# Reading a Helical, Charge-Rich Surface: Nanobody Substitutions on a DUF465 Protein

The most distinctive residue of this site is a tyrosine, an aromatic side chain on a helical surface otherwise dominated by acids, lysines and a few aliphatic residues. The target is a DUF465 domain-containing protein from Nitrospinota, and the binder is a nanobody. Every structure and every ranking here is a computed estimate of interface quality, and none has been tested in the laboratory.

Target sequence: MEIKKETLEKILNSDPNFERLYSEHSKLEIKIEDLNKIRFPTTGEEIEKKQHQKQKLALKDKMELILNQAK

Starting nanobody: QVQLVESGGGLVQAGGSLRLSCAVSGRTSPRSGVGWFRQAPGKEREFVATILRIGGIILYADSVKGRFTISRDTAKNMVFLQMNSLKIEDTALYYCAVLELPPKPFRIDPSSVAYWGQGTQVTVSS

Folding the sequences together gives this model.
Amino acid sequence: MEIKKETLEKILNSDPNFERLYSEHSKLEIKIEDLNKIRFPTTGEEIEKKQHQKQKLALKDKMELILNQAK
Amino acid sequence: QVQLVESGGGLVQAGGSLRLSCAVSGRTSPRSGVGWFRQAPGKEREFVATILRIGGIILYADSVKGRFTISRDTAKNMVFLQMNSLKIEDTALYYCAVLELPPKPFRIDPSSVAYWGQGTQVTVSS
Repeated sequence: MEIKKETLEKILNSDPNFERLYSEHSKLEIKIEDLNKIRFPTTGEEIEKKQHQKQKLALKDKMELILNQAK
Repeated sequence: QVQLVESGGGLVQAGGSLRLSCAVSGRTSPRSGVGWFRQAPGKEREFVATILRIGGIILYADSVKGRFTISRDTAKNMVFLQMNSLKIEDTALYYCAVLELPPKPFRIDPSSVAYWGQGTQVTVSS
């Protein structure tokens, strides 16, 4: 998603809810990357990865709503 | 340890196009972005464009918006800068950079860069 630098800086500096969403999204992304390194994942690991991907998408959608309102 | 290798610089006539590439190796932090800064002779390094790790948020400097396009190939861990409608004032040494965004205040400038590439020269002639 394309946004002005100044708008993102303002939101990150003034909106603790946005900063929290940003941090949660990054933690999920790292968990997904670690799961992607498993050569022969178990069924449980595949389910865990899909759950993380769903949660990450939900966080992205929330962040996009905030950024679009700030335009 | 993060290493950045730029390529694709060169000499081009005004109005022309170039595509810069950056190969990124190593693991970056959760709050990082990968992008481009540039330094013209006698000037300080300035922000050009970045893609943040989170949400794929894309930022451009006002001076390049609409002319430059940043993109990435996540599978190859590559970042690209397509530069169209080049102007003489775009002449600079272009650096690939990894930004890390904390602590407050969050600023997207050279002070936020954790790792620099060695740079690739872009020269725009009239």

Residues are numbered sequentially along each chain, without an antibody numbering scheme. The tyrosine is target Tyr22. In the starting model, binder Ile54 and Arg31 both rest against it. Around them, binder Arg27 and Arg53 pair with target Glu33, while binder Ile57 and Leu59 cover aliphatic residues near the target's N-terminus. CDR3 reaches the first helix through Phe106 and Ile108.

Each trial makes one or more substitutions in the parent, the best design so far. Try answering each question before reading its result.

## Trial 1: L59V/L101F

State how the L59V/L101F substitutions, one in CDR2 and one in CDR3, alter the interaction between the binder and the target.

Result: The interaction is predicted to be greatly diminished, and the parent stays. In the parent, binder Leu59 covers target Ile3, Lys5 and Leu8, while Leu101 only grazes Tyr22. The variant has no reliably modelled placement, so its new contacts can't be read. Valine is smaller than leucine and may cover less of that patch, but the pair doesn't show which change matters.

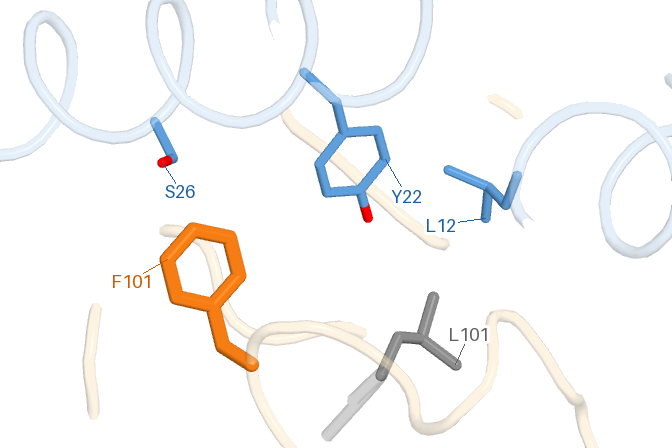
L101F in close-up, with the old side chain gray, the new one orange and target residues Leu12, Tyr22 and Ser26 blue, the variant laid onto the earlier pose. These views use one predicted model apiece and draw its polar contacts as dashes; the text follows the consensus of the predictions, so the two can differ.

## Trial 2: R27N/I57N

How does R27N/I57N, which places asparagine in both CDR1 and CDR2, change affinity for the target?

Result: It probably lowers it, by a large predicted margin, and the parent stays. Binder Arg27 starts out paired with target Glu33 and Asp34, and Ile57 sits against Ile3 and Leu67. Asparagine is uncharged and polar, so it suits neither role well. The model finds no dependable pose, and the two effects can't be separated here.

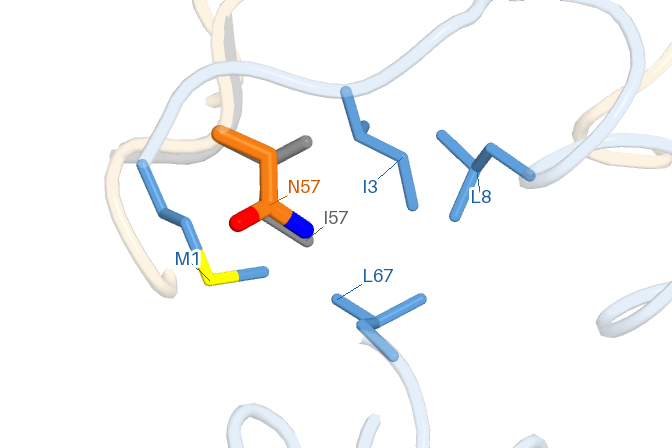
I57N in close-up, laid onto the earlier pose, with target Met1, Ile3, Leu8 and Leu67.

## Trial 3: L52P/L59D

Does L52P/L59D, a double substitution within CDR2, leave binding unchanged?

Result: No, binding is predicted to go down sharply, and the parent stays. Binder Leu52 has only light contact with target Leu8 and Tyr22, whereas Leu59 lies on Ile3, Lys5 and Leu8. A charged aspartate is a poor match for the aliphatic part of that patch, which may contribute. The variant's pose is too uncertain to say more, or to divide the blame.

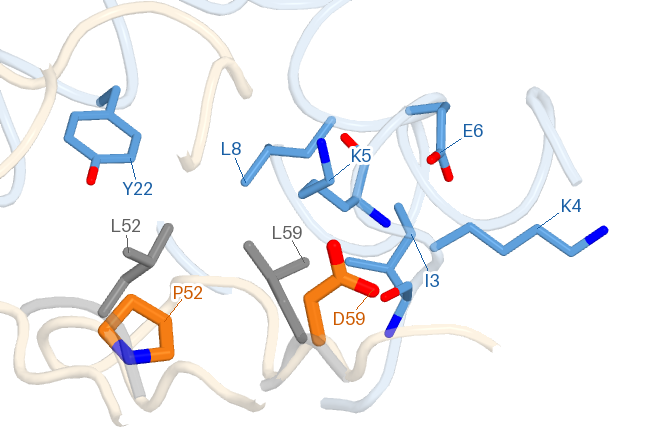
L59D and L52P in close-up, laid onto the earlier pose, with target Ile3, Lys4, Lys5, Glu6, Leu8 and Tyr22.

## Trial 4: I57Q

May I ask you to tell me whether the I57Q variant, changed only in CDR2, binds the target less or more avidly than the parent?

Result: Less avidly, by a large predicted margin, so the parent stays. Here position 57 is tested alone. Binder Ile57 covers target Ile3 and Leu67, and glutamine puts a polar amide against those nonpolar side chains. That mismatch is a likely reason, although the variant yields no trustworthy pose to confirm it.

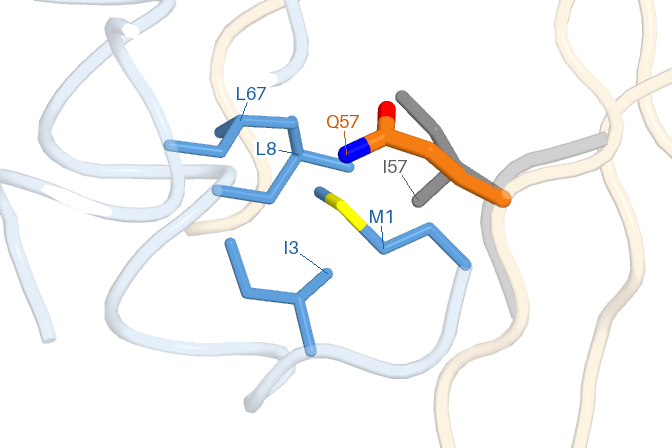
I57Q in close-up, laid onto the earlier pose, with target Met1, Ile3, Leu8 and Leu67.

## Trial 5: L101W/P105S

Would the binder bind better or worse after L101W/P105S, two substitutions in CDR3?

Result: Worse, apparently, and by a wide predicted margin; the parent stays. Neither original residue does much in the model: binder Leu101 brushes target Tyr22, and Pro105 brushes Asn13. Tryptophan is much bulkier than leucine and may be hard to fit. With no settled pose and two changes at once, that remains a guess.

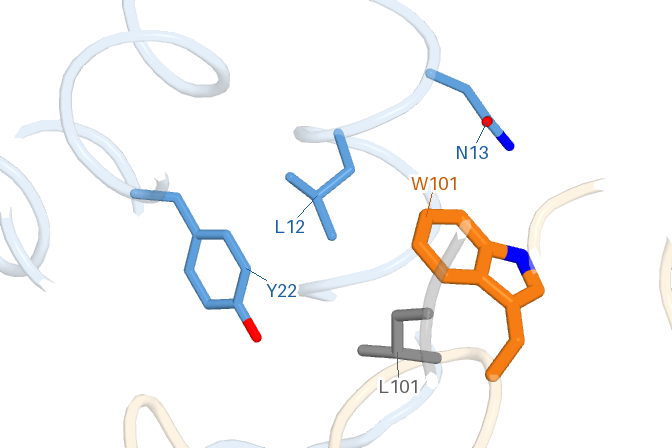
L101W in close-up, with target Leu12, Asn13 and Tyr22.

## Trial 6: I54R

State how the I54R substitution, in CDR2, alters the interaction between the binder and the target.

Result: The interaction is predicted to be greatly diminished, and the parent stays. Binder Ile54 nestles among target Tyr22, His25 and Met63. Arginine replaces a compact nonpolar side chain with a long, charged one, which probably suits this largely nonpolar contact badly. The modelled complex loses its well-defined arrangement.

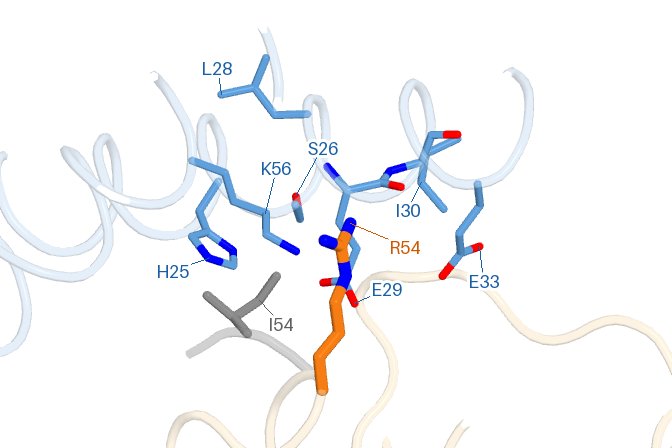
I54R in close-up, laid onto the earlier pose, with target His25, Ser26, Leu28, Glu29, Ile30, Glu33 and Lys56.

## Trial 7: P30T

How does P30T, in CDR1, change affinity for the target?

Result: It probably lowers it, by a plain margin, and the parent stays. Binder Pro30 sits against target Ser26 and Ile30. Threonine is similar in size but carries a polar hydroxyl, perhaps a weaker partner for the isoleucine. The variant's own contacts are too uncertain to check this.

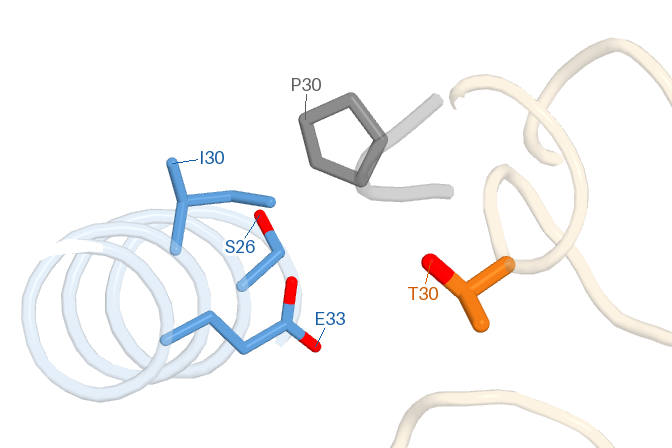
P30T in close-up, laid onto the earlier pose, with target Ser26, Ile30 and Glu33.

## Trial 8: L52M/I108N

Does L52M/I108N, which changes CDR2 and CDR3 together, leave binding unchanged?

Result: No, binding is predicted to go down sharply, and the parent stays. Binder Ile108 lies against target Lys5 and Glu9, and its backbone hydrogen-bonds to Glu9. Leu52 makes only slight contact. Asparagine gives up the nonpolar bulk at 108, a plausible cost, but the methionine came with it and no firm pose emerges.

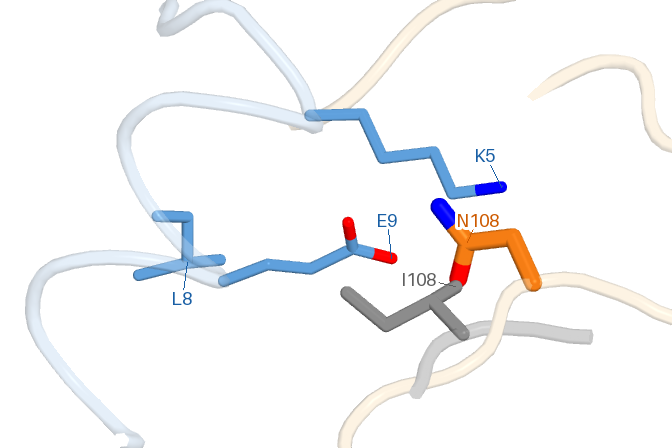
I108N in close-up, with target Lys5, Leu8 and Glu9.

## Trial 9: I108P

May I ask you to tell me whether the I108P variant, a single CDR3 change, binds the target less or more avidly than the parent?

Result: Less avidly, by a large predicted margin, and the parent stays. Proline is nonpolar like isoleucine, so polarity can't be the explanation this time. Its rigid ring may not suit a position that uses both its side chain, against target Lys5 and Glu9, and its backbone, bonded to Glu9. The pose is again unresolved.

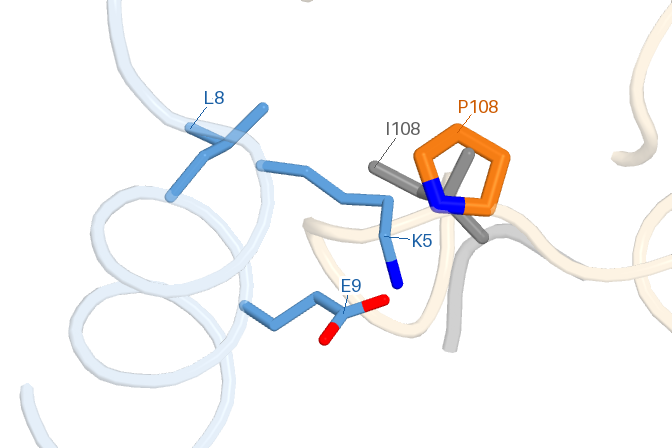
I108P in close-up, laid onto the earlier pose, with target Lys5, Leu8 and Glu9.

## Trial 10: G55L/I58K

Would the binder bind better or worse after G55L/I58K, a pair of CDR2 substitutions?

Result: Better, by a large predicted margin. Both changes are carried forward into a new parent. Binder Gly55 had only glancing contacts, and Leu55 now covers target Lys60, Met63 and Glu64. Lys58 keeps a backbone-to-backbone hydrogen bond with Met1. The gain comes despite the loss of a salt bridge between binder Lys104 and target Glu19. Leucine's added nonpolar surface is a likely contributor, though the pair doesn't isolate it.

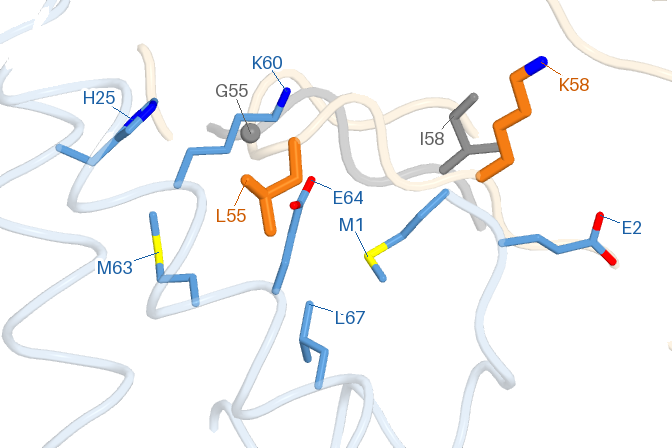
G55L and I58K in close-up, with target Met1, Glu2, His25, Lys60, Met63, Glu64 and Leu67.

## Trial 11: R31D

State how the R31D substitution, in CDR1, alters the interaction between the binder and the target.

Result: The interaction is predicted to be plainly diminished, so the parent with Leu55 and Lys58 stays. In that parent, binder Arg31 pairs with target Glu19 and rests on Tyr22. Asp31 only touches Ser26 lightly. Reversing the charge removes an attraction to Glu19, the probable cost. Binder Lys104 regains its own salt bridge with Glu19, but this doesn't appear to compensate.

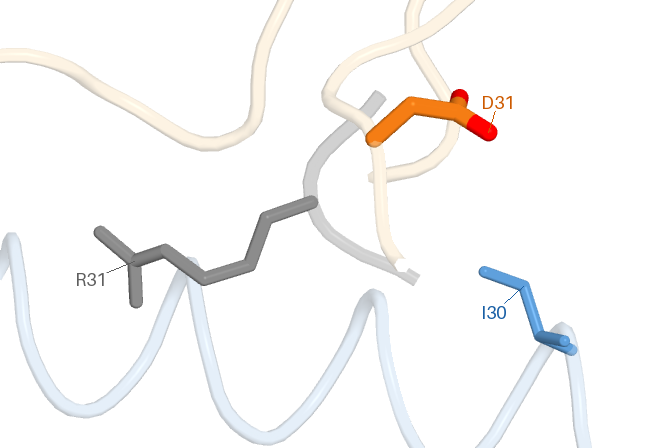
R31D in close-up, with the old binder laid onto the new pose and target Ile30 drawn.

## Trial 12: K104R

How does K104R, in CDR3, change affinity for the target?

Result: It probably raises it, by a plain margin, and Arg104 is carried forward. The contacts don't explain why. Binder Lys104 lightly touches target Leu12 and Asn13, and Arg104 lightly touches Asn13 alone. The positive charge is kept, but no new salt bridge appears.

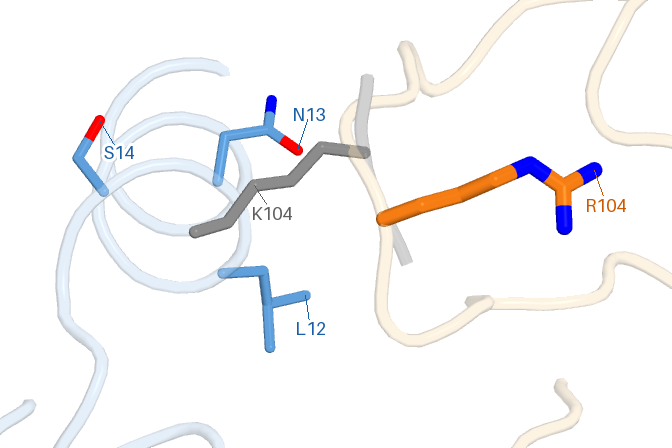
K104R in close-up, with target Leu12, Asn13 and Ser14.

## Trial 13: L55D/G56E

Does L55D/G56E, which puts two acids side by side in CDR2, leave binding unchanged?

Result: No, binding is predicted to go down sharply, and the parent, now with Leu55, Lys58 and Arg104, stays. Binder Leu55 covers target Lys60, Met63 and Glu64, while Gly56 has slight contact with Met1. Aspartate is shorter and charged, so it probably can't replace leucine's nonpolar cover. The model gives no clear pose, and Glu56 may share the blame.

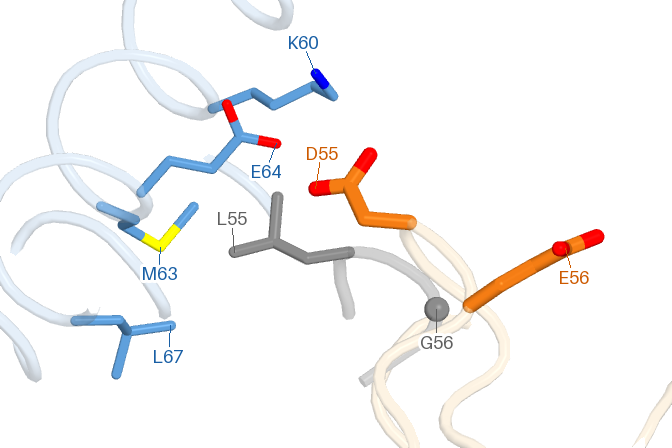
L55D and G56E in close-up, laid onto the earlier pose, with target Lys60, Met63, Glu64 and Leu67.

## Trial 14: K58F

May I ask you to tell me whether the K58F variant, changed in CDR2, binds the target less or more avidly than the parent?

Result: Less avidly, by a plain predicted margin, and Lys58 stays. The contacts alone would suggest otherwise. Binder Phe58 keeps the backbone hydrogen bonds with target Met1 and Ile3 and adds side-chain contact with Met1 and Glu2. Elsewhere, binder Lys65 gains a salt bridge with Glu2. One tentative reason is the loss of lysine's positive charge near an acidic residue.

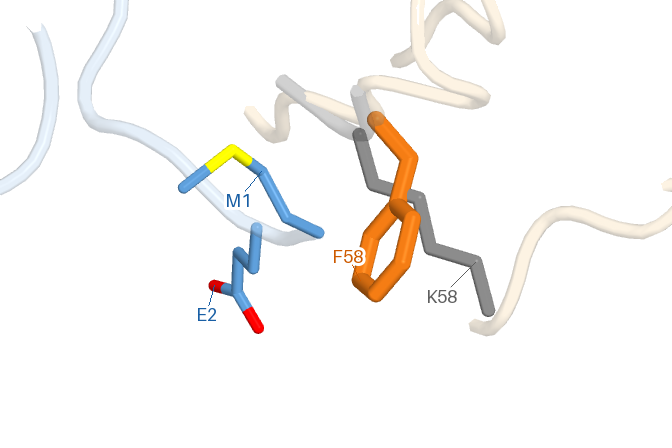
K58F in close-up, with target Met1 and Glu2.

## Trial 15: F106K

Would the binder bind better or worse after F106K, in CDR3?

Result: Neither; it should be similar, and the parent is kept. Binder Phe106 covers target Leu12, and its backbone hydrogen-bonds to Asn13. Lys106 gives up the cover but keeps the backbone bond. That surviving bond may be why the predicted cost is so small.

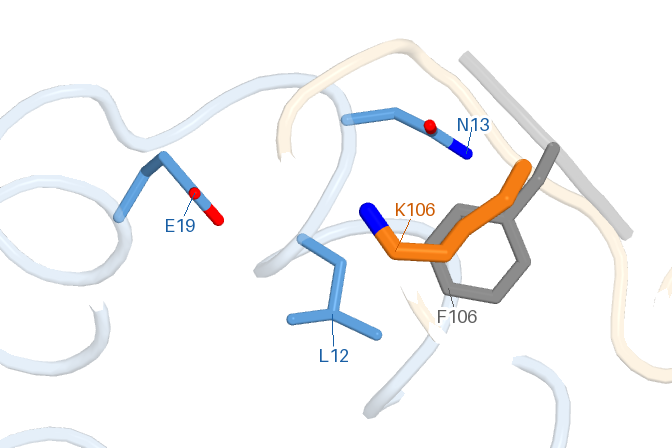
F106K in close-up, with target Leu12, Asn13 and Glu19.

## Trial 16: S32W/L101M

State how the S32W/L101M substitutions, in CDR1 and CDR3, alter the interaction between the binder and the target.

Result: The interaction is predicted to be greatly diminished, and the parent stays. Locally, contact grows: binder Trp32 covers target Leu12 and Tyr22 and gains a backbone hydrogen bond to Tyr22, and Met101 touches Glu19 and Tyr22. Elsewhere, binder Arg27 loses its salt bridge with Glu33, and Pro30 leaves Ser26. Tryptophan's bulk may displace CDR1, although the methionine could also contribute.

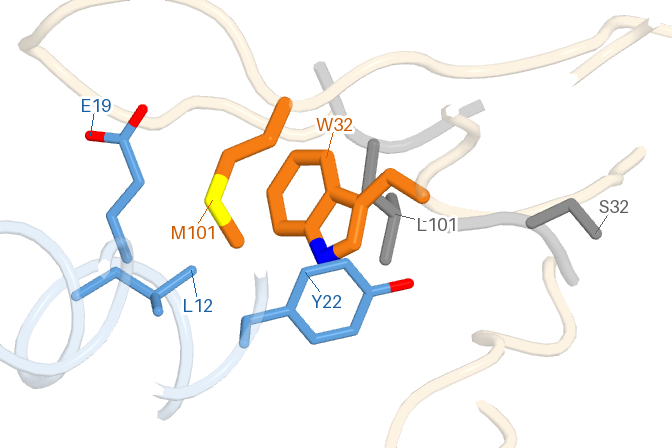
L101M and S32W in close-up, with target Leu12, Glu19 and Tyr22.

## Trial 17: L101F

How does L101F, this time alone in CDR3, change affinity for the target?

Result: It probably lowers it, by a plain margin, and Leu101 stays. Binder Leu101 rests on target Tyr22, but Phe101 holds no steady contact. Binder Ile54 shifts from His25 toward Phe18, and Ile57 loses Met1 and Leu67. The larger, flat ring probably fits less well here than leucine.

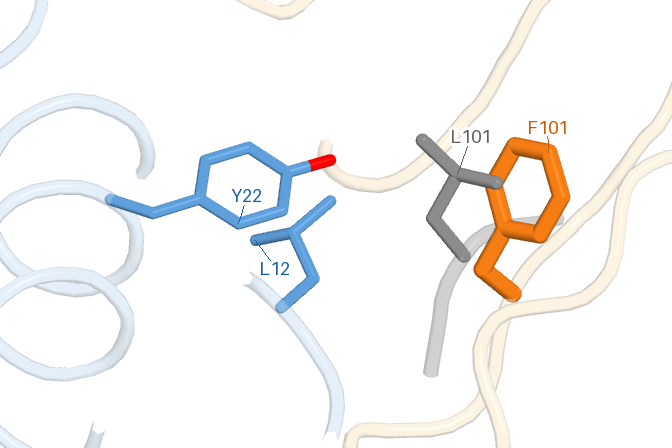
L101F in close-up, with target Leu12 and Tyr22.

## Trial 18: K58F/F106Y

Does K58F/F106Y, which joins a CDR2 change to a CDR3 change, leave binding unchanged?

Result: No, binding is predicted to go down, by a plain margin, and the parent stays. Binder Tyr106 covers target Leu12 and Asn13, keeps the backbone bond to Asn13 and adds a hydrogen bond to Glu19. Phe58 again touches Met1 and Glu2, while Ile54 loses His25. Since K58F alone is also predicted to be worse, it may account for the drop; the effect of Tyr106 by itself remains unknown.

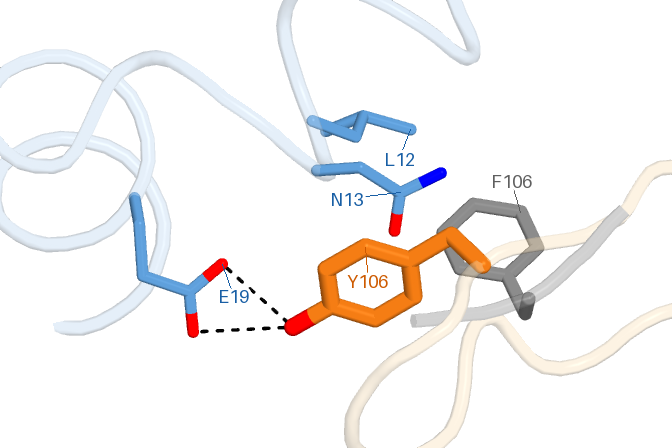
F106Y in close-up, with target Leu12, Asn13 and Glu19.

## The best design

The best design carries G55L, I58K and K104R, and it is predicted to be far better than the start.

Final nanobody: QVQLVESGGGLVQAGGSLRLSCAVSGRTSPRSGVGWFRQAPGKEREFVATILRILGIKLYADSVKGRFTISRDTAKNMVFLQMNSLKIEDTALYYCAVLELPPRPFRIDPSSVAYWGQGTQVTVSS

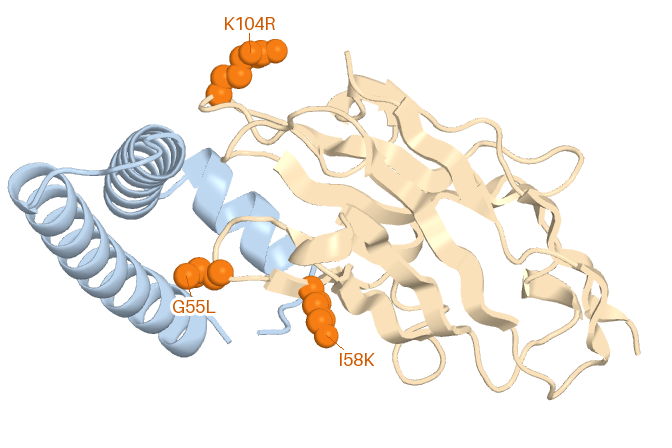
The whole final complex, with the target pale blue, the binder pale orange and the side chains that differ from the start shown as orange spheres.

## What this target wants from a binder

The predictions favor a nonpolar CDR2 surface flanked by positive charge. Binder position 54 wants a compact aliphatic side chain against target Tyr22, His25 and Met63, and position 57 wants one near Met1, Leu8 and Leu67. Arginine at 54 and glutamine at 57 each do badly alone. Leucine at 59 seems to belong to the same surface, though its replacements were only tried in pairs. Leucine at 55 probably helps by covering Lys60, Met63 and Glu64, but it arrived together with Lys58.

Positive charge suits the acidic residues. Binder Arg31 faces target Glu19, and aspartate there is predicted to be worse. Arg27 and Arg53 face Glu33, although Arg27 was replaced only alongside Ile57 and Arg53 was never varied. Lysine is favored over phenylalanine at 58, and arginine over lysine at 104, the latter for reasons the contacts don't reveal.

In CDR1, proline at 30 is favored over threonine. In CDR3, keep isoleucine at 108, where proline alone fares badly, and leucine at 101, where phenylalanine alone is worse. Position 106 is more forgiving, since lysine is predicted to match phenylalanine.

What to avoid, then, is polar or charged side chains in the aliphatic patches, acids facing Glu19, and bulky aromatics squeezed in beside Tyr22. Added contacts are also a weak guide by themselves: phenylalanine at 58 gains several and is still predicted to bind less well.